# Substitutions in a nanobody against a Corallococcus ABM domain-containing protein

The target was an ABM domain-containing protein from Corallococcus.

Target sequence, possibly one domain of the protein: MEQAARERITLVEVLERTAPFPVFTATVQAAVQRLESEGVSSLLSIQFHARPDDTEVGVVITFADSRQVMEHIRRISSWPEFKALLGVAKPVDVRVYGRLGEEAQAWLRTMNVVSKVFESPVAGFVR

Starting nanobody, numbered sequentially along the chain: EVQLLESGGGLVQPGGSLRLSCAASGFSIDKYLMSWVRQAPGKGPEWVSGILAIIDKTYYADSVKGRFTISRDNSKNTLYLQMNSLRAEDTAVYYCAKHPNRYDDGDYYDYRGQGTLVTVSS

Computed backbone of the complex, before any changes:
Amino acid sequence: MEQAARERITLVEVLERTAPFPVFTATVQAAVQRLESEGVSSLLSIQFHARPDDTEVGVVITFADSRQVMEHIRRISSWPEFKALLGVAKPVDVRVYGRLGEEAQAWLRTMNVVSKVFESPVAGFVR
Amino acid sequence: EVQLLESGGGLVQPGGSLRLSCAASGFSIDKYLMSWVRQAPGKGPEWVSGILAIIDKTYYADSVKGRFTISRDNSKNTLYLQMNSLRAEDTAVYYCAKHPNRYDDGDYYDYRGQGTLVTVSS
């Protein structure tokens, strides 16, 4: 397995949308636009998918390594776009793929919604 | 105890204006997404407008954009809807609503009051 694939951290999340669909979509789009436009290097990718006729939201987030998870969290914590996300959705389930360092593990424990952690890499690659 | 009390509805001619109020108690409106929702006779509820005070952002349904203005007064814990250029299709019972957020511990409430009737008629 390539070293980059071994170090990668992936979060697979389910959220519950708590706002009307137009408010939720506008809020998510603004947050993603800021992340993209600022060239945030701590985050490799983020994708939101939603269903207009129910409240379930799927999110896949990837980071290069565990340190980048914490850098990302610290960076966005003061952003109005991130605060707005907290007002329109809440996490239901989080699955973690990858080996987290101690700081990220501590942060993860505060979430209370983590259902499973898959720490041990077996195989993979990054193109 | 969460309570929402709407007022300000009435009978108005097409093209007229009304201002709705929603007095909130039991929570601070500046911590939640607050909305106006309306329900016309024989129809399901329709979301009209929202305000997310955390970032001071307002939202409008296409059907009311440019005619309605949502606002708040945090010192009175009160939400407002200024409705201008009213049309017959705006006739409905109007409710304010509190939406849950991440700060509610698994507690999801679509609270709304008893509503206030707006009738737009010649």
């Amino acid at each position: 397995m390539e070293q980059a694939a071994r170090e990668r951290i992936t979060l697979v999340e389910v959220l519950e949308r708590t706002a009307p669909f137009p408010v939720f979509t506008a809020t998510v789009q603004a947050a993603v636009q800021r992340l993209e436009s600022e060239g945030v290097s701590s985050l490799l990718s983020i994708q939101f998918h939603a269903r207009p006729d129910d409240t379930e939201v799927g999110v896949v987030i990837t980071f290069a390594d565990s340190r980048q998870v914490m850098e990302h969290i610290r960076r966005i914590s003061s952003w109005p776009e991130f605060k707005a996300l907290l007002g329109v959705a809440k996490p239901v389930d989080v699955r973690v793929y990858g080996r987290l360092g101690e700081e990220a593990q501590a942060w993860l424990r505060t979430m209370n919604v983590v259902s499973k952690v898959f720490e041990s890499p077996v195989a993979g690659f990054v193109r | 105890e969460v309570q929402l009390l709407e007022s300000g509805g009435g009978l108005v001619q097409p093209g007229g204006s009304l201002r709705l109020s929603c007095a909130a108690s039991g929570f601070s409106i500046d911590k939640y997404l607050m909305s106006w929702v309306r329900q016309a006779p024989g129809k399901g509820p329709e979301w009209v407008s929202g305000i997310l005070a955390i970032i001071d952002k307002t939202y409008y349904a296409d059907s009311v954009k440019g005619r309605f203005t949502i606002s708040r007064d945090n010192s009175k814990n009160t939400l407002y809807l200024q409705m201008n250029s009213l049309r017959a299709e705006d006739t409905a019972v109007y409710y304010c609503a509190k939406h849950p957020n991440r700060y509610d511990d698994g507690d999801y409430y679509d609270y709304r009051g008893q509503g206030t009737l707006v009738t737009v008629s010649s």

Every structure and every effect on binding described here was a computational prediction, not a measurement.

## Round 1

The starting design, the first reference, received S35->M, I55->W and Y103->F. Its I55, in CDR2, lay against target P80 and A84, while S35 and Y103 only grazed target P20 and L86, respectively. Summed up briefly, the predicted result was much worse. The variant could not be placed reliably on the target. Added bulk at binder position 35 or 55 may have crowded the interface.

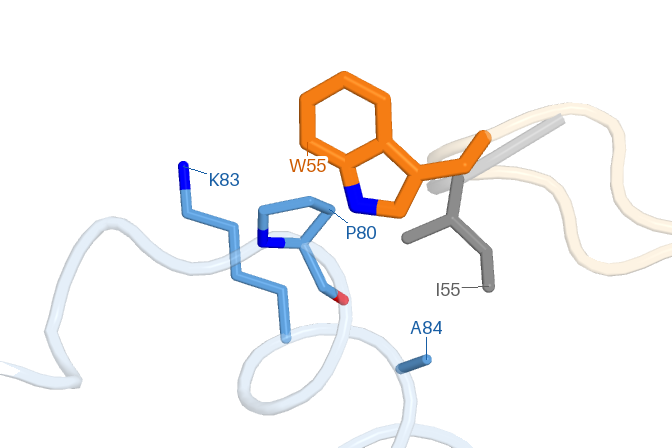
Binder I55->W, with the old side chain in gray, the new one in orange, and target P80, K83 and A84 in blue. Dashes in these pictures mark polar contacts in a single prediction; the description keeps to bonds found in a majority of the models.

## Round 2

P100->L and R102->Y both altered CDR3. Binder P100 touched target T18 and hydrogen-bonded to it through the backbone; binder R102 shared a backbone hydrogen bond with target L86 and rested on L86 and P91. With these substitutions, the target was expected to find the binder a looser partner. No dependable binding geometry emerged, so the loss could not be traced to either one.

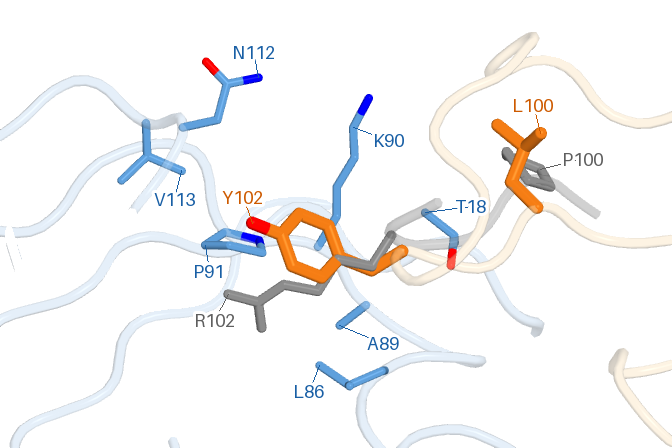
Binder R102->Y and P100->L near target T18, L86, A89, K90 and P91.

## Round 3

L33->S and R102->G shortened two binder residues: L33, in CDR1, which contacted target A19 and V23, and R102, which met target L86 and P91. Carrying both, the binder was predicted to bind far worse than the reference. Its placement was uncertain. Serine may have covered the nonpolar patch poorly, and glycine may have loosened CDR3.

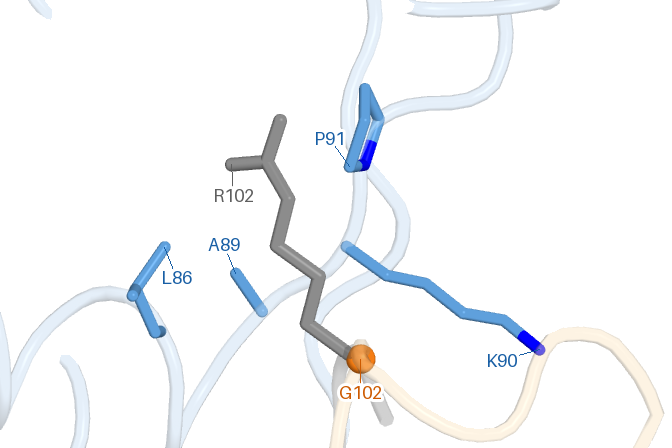
Binder R102->G, laid onto the reference pose, with target L86, A89, K90 and P91.

## Round 4

This round combined P100->S, R102->Y and D110->Y. Binder P100 met target T18, R102 met target L86 and P91, and D110 had no lasting contact. The computed binding outcome, relative to the reference, was a loss. There was no trustworthy pose to explain it, although replacing proline, as in round 2, could have removed a useful restraint on the loop.

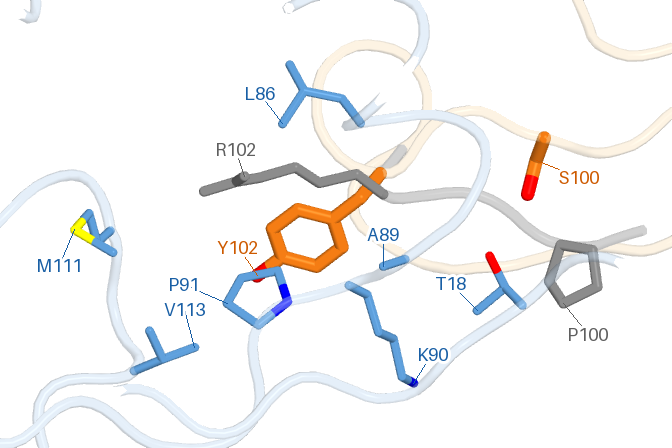
Binder R102->Y and P100->S near target T18, L86, A89, K90 and P91.

## Round 5

L33->F enlarged the binder residue lying on target A19 and V23, and Y103->L replaced a ring that brushed target L86. In short, the prediction was much worse. The complex was too uncertain to assign contacts. Phenylalanine preserves hydrophobicity but is broader and more rigid than leucine, so shape may have mattered, as may the missing tyrosine.

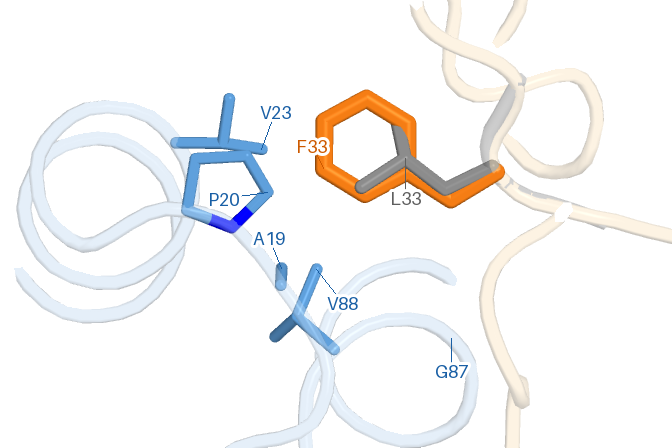
Binder L33->F, laid onto the reference pose, with target A19, P20, V23, G87 and V88.

## Round 6

I54->Q and N101->V came next. Binder I54 lightly touched target K83, and binder N101 sat against target G87. So altered, the binder was modelled as a far looser partner. No reliable pose was found. Valine branches close to the backbone and lacks asparagine's amide, which might have suited this spot poorly, but its effect was inseparable from that of I54->Q.

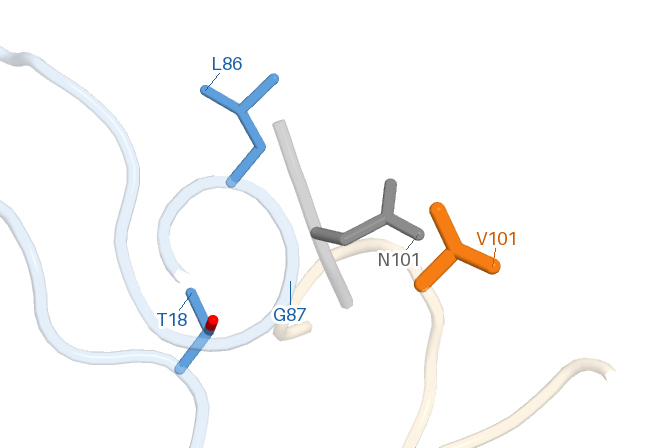
Binder N101->V beside target T18, L86 and G87.

## Round 7

S28->D changed a CDR1 residue with no persistent target contact, and L52->Q changed a CDR2 residue resting on target A84. Carrying the pair, the binder was predicted to bind far better, and it became the reference.

Binder Q52 formed a hydrogen bond to target T27, while D28 remained uninvolved. Nearby, binder I54 gained contact with target P80 and A84, and I55 with target E81. In CDR3, H99 lost its contact with target P20, and P100 its hydrogen bond to target T18. Glutamine was the likelier contributor, since pairing its amide with the threonine hydroxyl could have seated CDR2 better, but it was not tested alone.

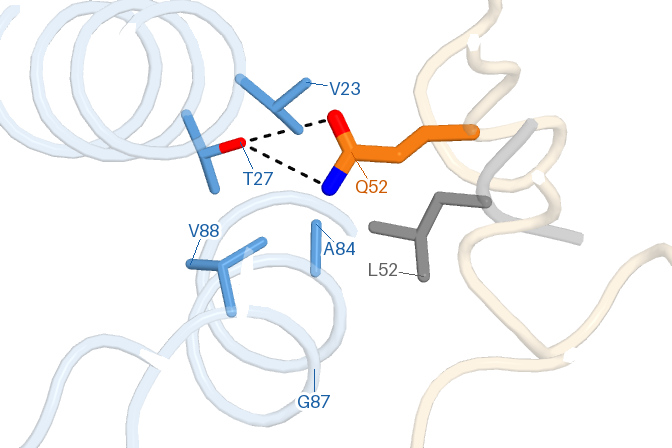
Binder L52->Q among target V23, T27, A84, G87 and V88.

## Round 8

L33->I and Y59->V affected binder residues that shared target V23; L33 also touched target A19, and Y59 target A26. Against the new reference, the predicted outcome was a wash, and neither was kept. Binder I33 retained only target V23, and V59 met target P22 and V23. Binder Q52 and H99 gained contacts with target A84 and P20, respectively. This nonpolar surface apparently tolerated some rearrangement of its hydrophobic cover.

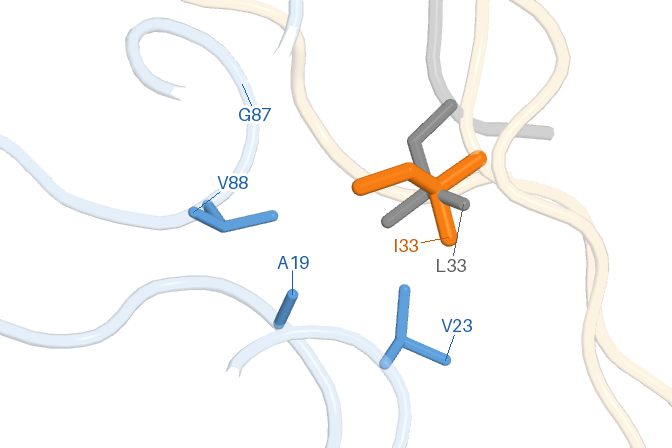
Binder L33->I with target A19, V23, G87 and V88.

## Round 9

I54->P, I55->W and P100->Y were made together. Binder I54 covered target P80, K83 and A84, I55 covered target P80, E81 and A84, and P100 skimmed target L86 and G87. The computed verdict, in two words, was much worse. Binder P54 kept only target P80, W55 retained its predecessor's partners, and Y100 reached target K90. Proline may have cost helix coverage or distorted CDR2, though either new ring could also have contributed.

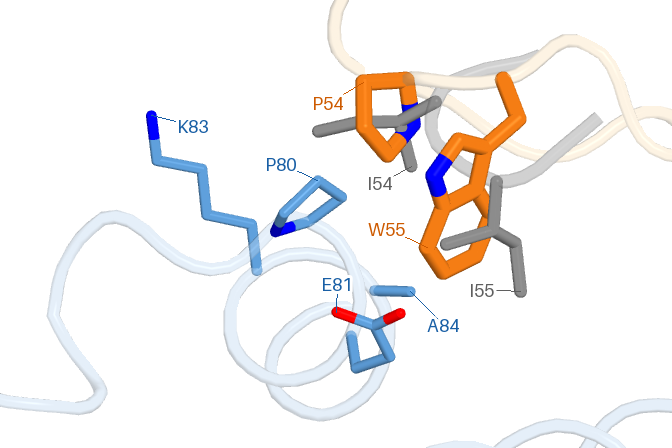
Binder I55->W and I54->P with target P80, E81, K83 and A84.

## Round 10

L33->S and I54->F involved two patches: binder L33 lay on target A19 and V23, and binder I54 on target P80, K83 and A84. The target was predicted to find this variant a much looser partner. Its position could not be established. Serine at binder position 33 had now accompanied two large losses, suggesting a need for hydrophobic bulk there, although it never appeared alone.

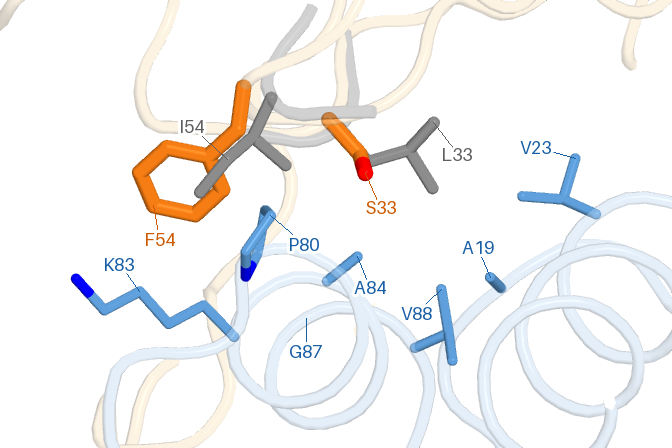
Binder I54->F and L33->S, laid onto the reference pose, with target A19, V23, P80, K83 and A84.

## Round 11

The substitutions were I54->G, P100->L and Y108->F. Binder I54 contacted target P80, K83 and A84, P100 grazed target L86 and G87, and Y108 leaned on target K90. With all three, the binder was expected to bind far worse than the reference. No credible pose resulted. Stripping the side chain from binder position 54 was one plausible cause, since glycine offers little packing surface.

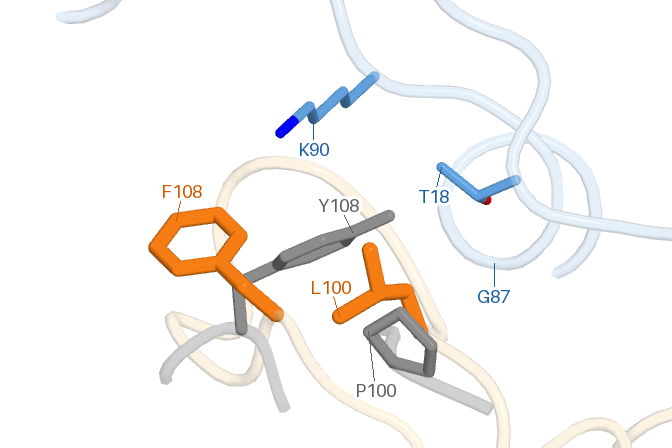
Binder Y108->F and P100->L, laid onto the reference pose, with target T18, G87 and K90.

## Round 12

Y59->P, N101->D and R102->S were combined. Binder Y59 lay on target V23 and A26, N101 on target G87, and R102 only brushed target L86, K90 and P91. The modelled binding outcome was a loss.

The binder shifted. Its P59 met target P22 and V23, while D101 and S102 made only glancing contacts. Binder Y103 gained target K90, and Y108 gained target A19 and P20. These additions apparently did not offset the cost, perhaps backbone strain from proline or weaker packing at position 101.

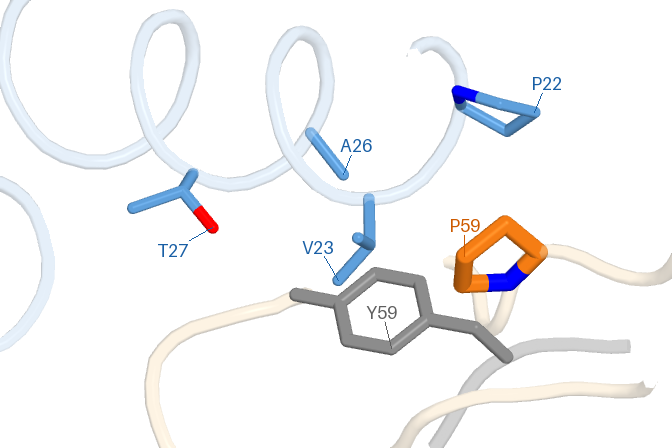
Binder Y59->P beside target P22, V23, A26 and T27.

## Round 13

D28->S, I55->V and R102->Y followed. Binder D28 had no stable contact, I55 touched target P80, E81 and A84, and R102 skimmed target L86, K90 and P91. In a word, the prediction was better, and this variant became the reference.

Binder Y102 lay against target K90 and P91 and made a backbone-to-backbone hydrogen bond with target L86. Binder Y103 gained a hydrogen bond to the backbone of target S77. V55 kept target P80 and A84, and the restored S28 made no lasting contact. The new ring may have helped seat CDR3, since tyrosine packs well against proline and the aliphatic part of lysine. R102->Y had also appeared in rounds 2 and 4, but alongside P100 substitutions and without Q52, so context probably mattered.

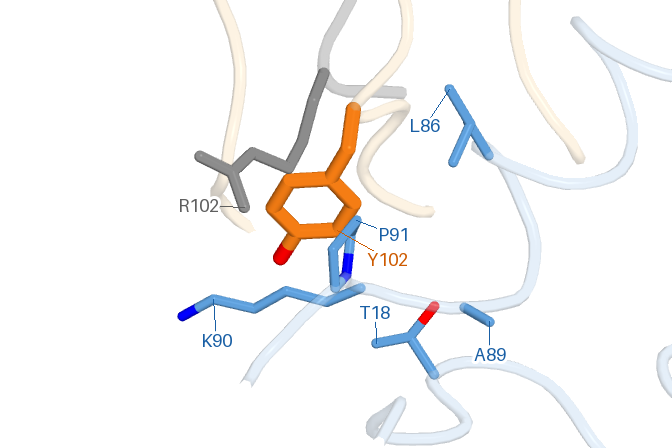
Binder R102->Y with target T18, L86, A89, K90 and P91.

## Round 14

V55->I lengthened the binder residue on target P80 and A84, and Y59->F removed the hydroxyl from the ring on target V23 and A26. Together they were predicted to give the target a looser partner. Binder I55 now met target T27 and E81 instead, while F59 kept its contacts and added target P22. Valine may have fitted this background better, or the hydroxyl may have mattered in a way the contacts did not reveal.

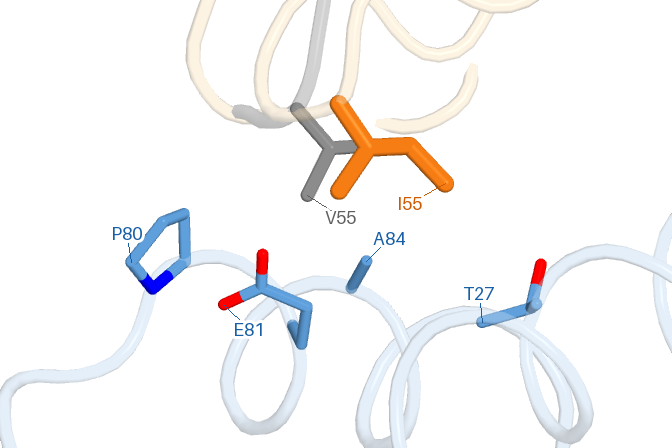
Binder V55->I near target T27, P80, E81 and A84.

## Round 15

This round introduced Y32->N, Q52->L and N101->Q. Binder Y32 had no persistent contact, Q52 hydrogen-bonded to target T27, and N101 touched target G87 while hydrogen-bonding to the backbone of target K83. Carrying these, the binder was computed to bind far worse than the reference.

The pose moved and both hydrogen bonds disappeared. Binder L52 settled on target A84, I54 lost target K83, and V55 exchanged target P80 and A84 for E81. New contacts elsewhere, including a backbone hydrogen bond between binder Y103 and target L86, seemingly could not replace the two polar anchors.

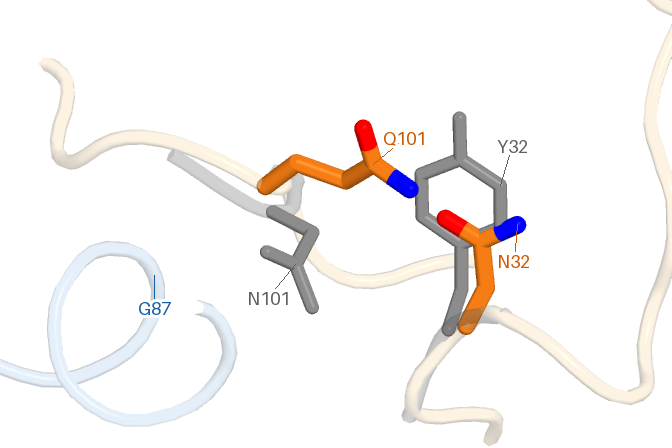
Binder N101->Q and Y32->N, with the old binder laid onto the new pose and target G87 drawn.

## Round 16

Y32->N and Y108->V replaced two binder tyrosines, neither in steady contact with the target in the reference. The predicted binding outcome was a gain, and both were carried into a new reference. Neither replacement made a lasting contact, but binder Y102 additionally reached target A89. The contacts explained little; an indirect adjustment of the loops was possible.

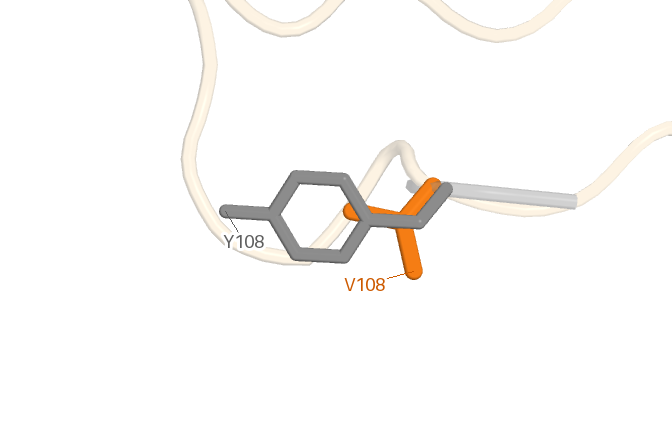
Binder Y108->V, with no target residue close enough to be drawn.

## Round 17

Q52->L and N101->Q were applied as a pair. Binder Q52 hydrogen-bonded to target T27, and N101 engaged target G87 and the backbone of K83. Put briefly, the prediction was much worse.

The binder shifted, with L52 on target A84 and Q101 lacking any steady contact. Binder I54 lost target P80 and A84, and H99 lost a hydrogen bond to the backbone of target T18. Leucine's side chain cannot hydrogen-bond, and glutamine's extra methylene may have misplaced the amide. This pair probably accounted for round 15 as well.

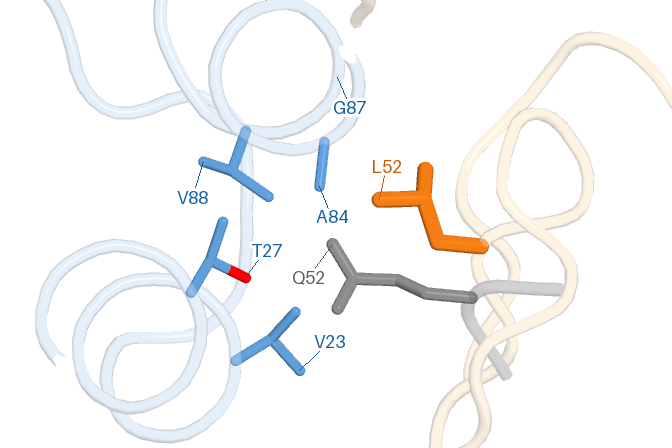
Binder Q52->L among target V23, T27, A84, G87 and V88.

## Round 18

Q52->L was combined with V55->I and P100->S. Binder Q52 hydrogen-bonded to target T27, V55 rested on target P80 and A84, and P100 grazed target L86 and G87. The target was expected to find this variant a looser partner than the reference.

Binder L52 again met target A84, I55 kept valine's partners, and S100 made a backbone hydrogen bond to target T18. Despite added packing elsewhere, binder I54 lost target P80 and A84, and N101 its hydrogen bond to target K83. Every return to leucine had reduced I54's contacts, suggesting that Q52 helped position CDR2.

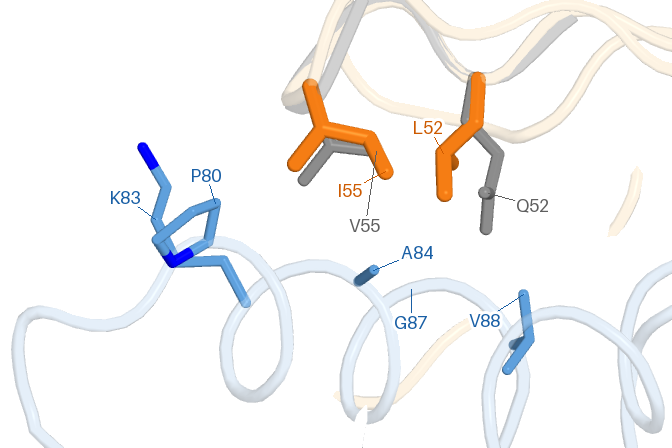
Binder V55->I and Q52->L, with the old binder laid onto the new pose, near target P80, K83, A84, G87 and V88.

## The resulting design and what the target favored

The best design came from round 16. It differed from the start by Y32->N, L52->Q, I55->V, R102->Y and Y108->V, and was predicted to bind far better, with a confidently modelled interface.

Final sequence: EVQLLESGGGLVQPGGSLRLSCAASGFSIDKNLMSWVRQAPGKGPEWVSGIQAIVDKTYYADSVKGRFTISRDNSKNTLYLQMNSLRAEDTAVYYCAKHPNYYDDGDVYDYRGQGTLVTVSS

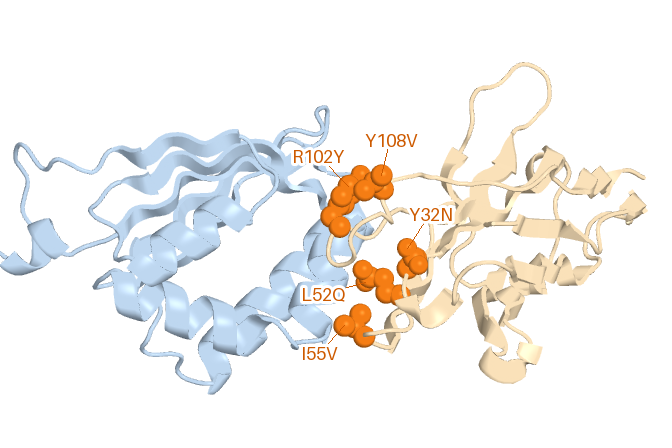
The whole final complex, with the target in pale blue, the binder in pale orange and side chains that differ from the start as orange spheres.

The predictions favored well-placed hydrogen bonds surrounded by nonpolar packing. In CDR2, this meant glutamine at 52 for target T27, with branched aliphatic residues, I54 and V55, on the helix bearing target P80 and A84. Binder L33, W47 and Y59 supplied hydrophobic cover around target V23, where isoleucine at 33 with valine at 59 did about as well.

In CDR3, the favored residues were a short amide, N101, for the backbone of target K83, and an aromatic ring, Y102, over target A89, K90 and P91. Binder H99 and Y103 hydrogen-bonded to the backbone at target T18 and S77, respectively, and Y103 also lay against target F82, K83 and L86.

The predictions disfavored binders with leucine restored at 52, serine or phenylalanine at 33, tryptophan at 55, or any tested replacement of I54, P100, N101 or Y103. Because substitutions always came in groups, these preferences for individual positions remained inferences.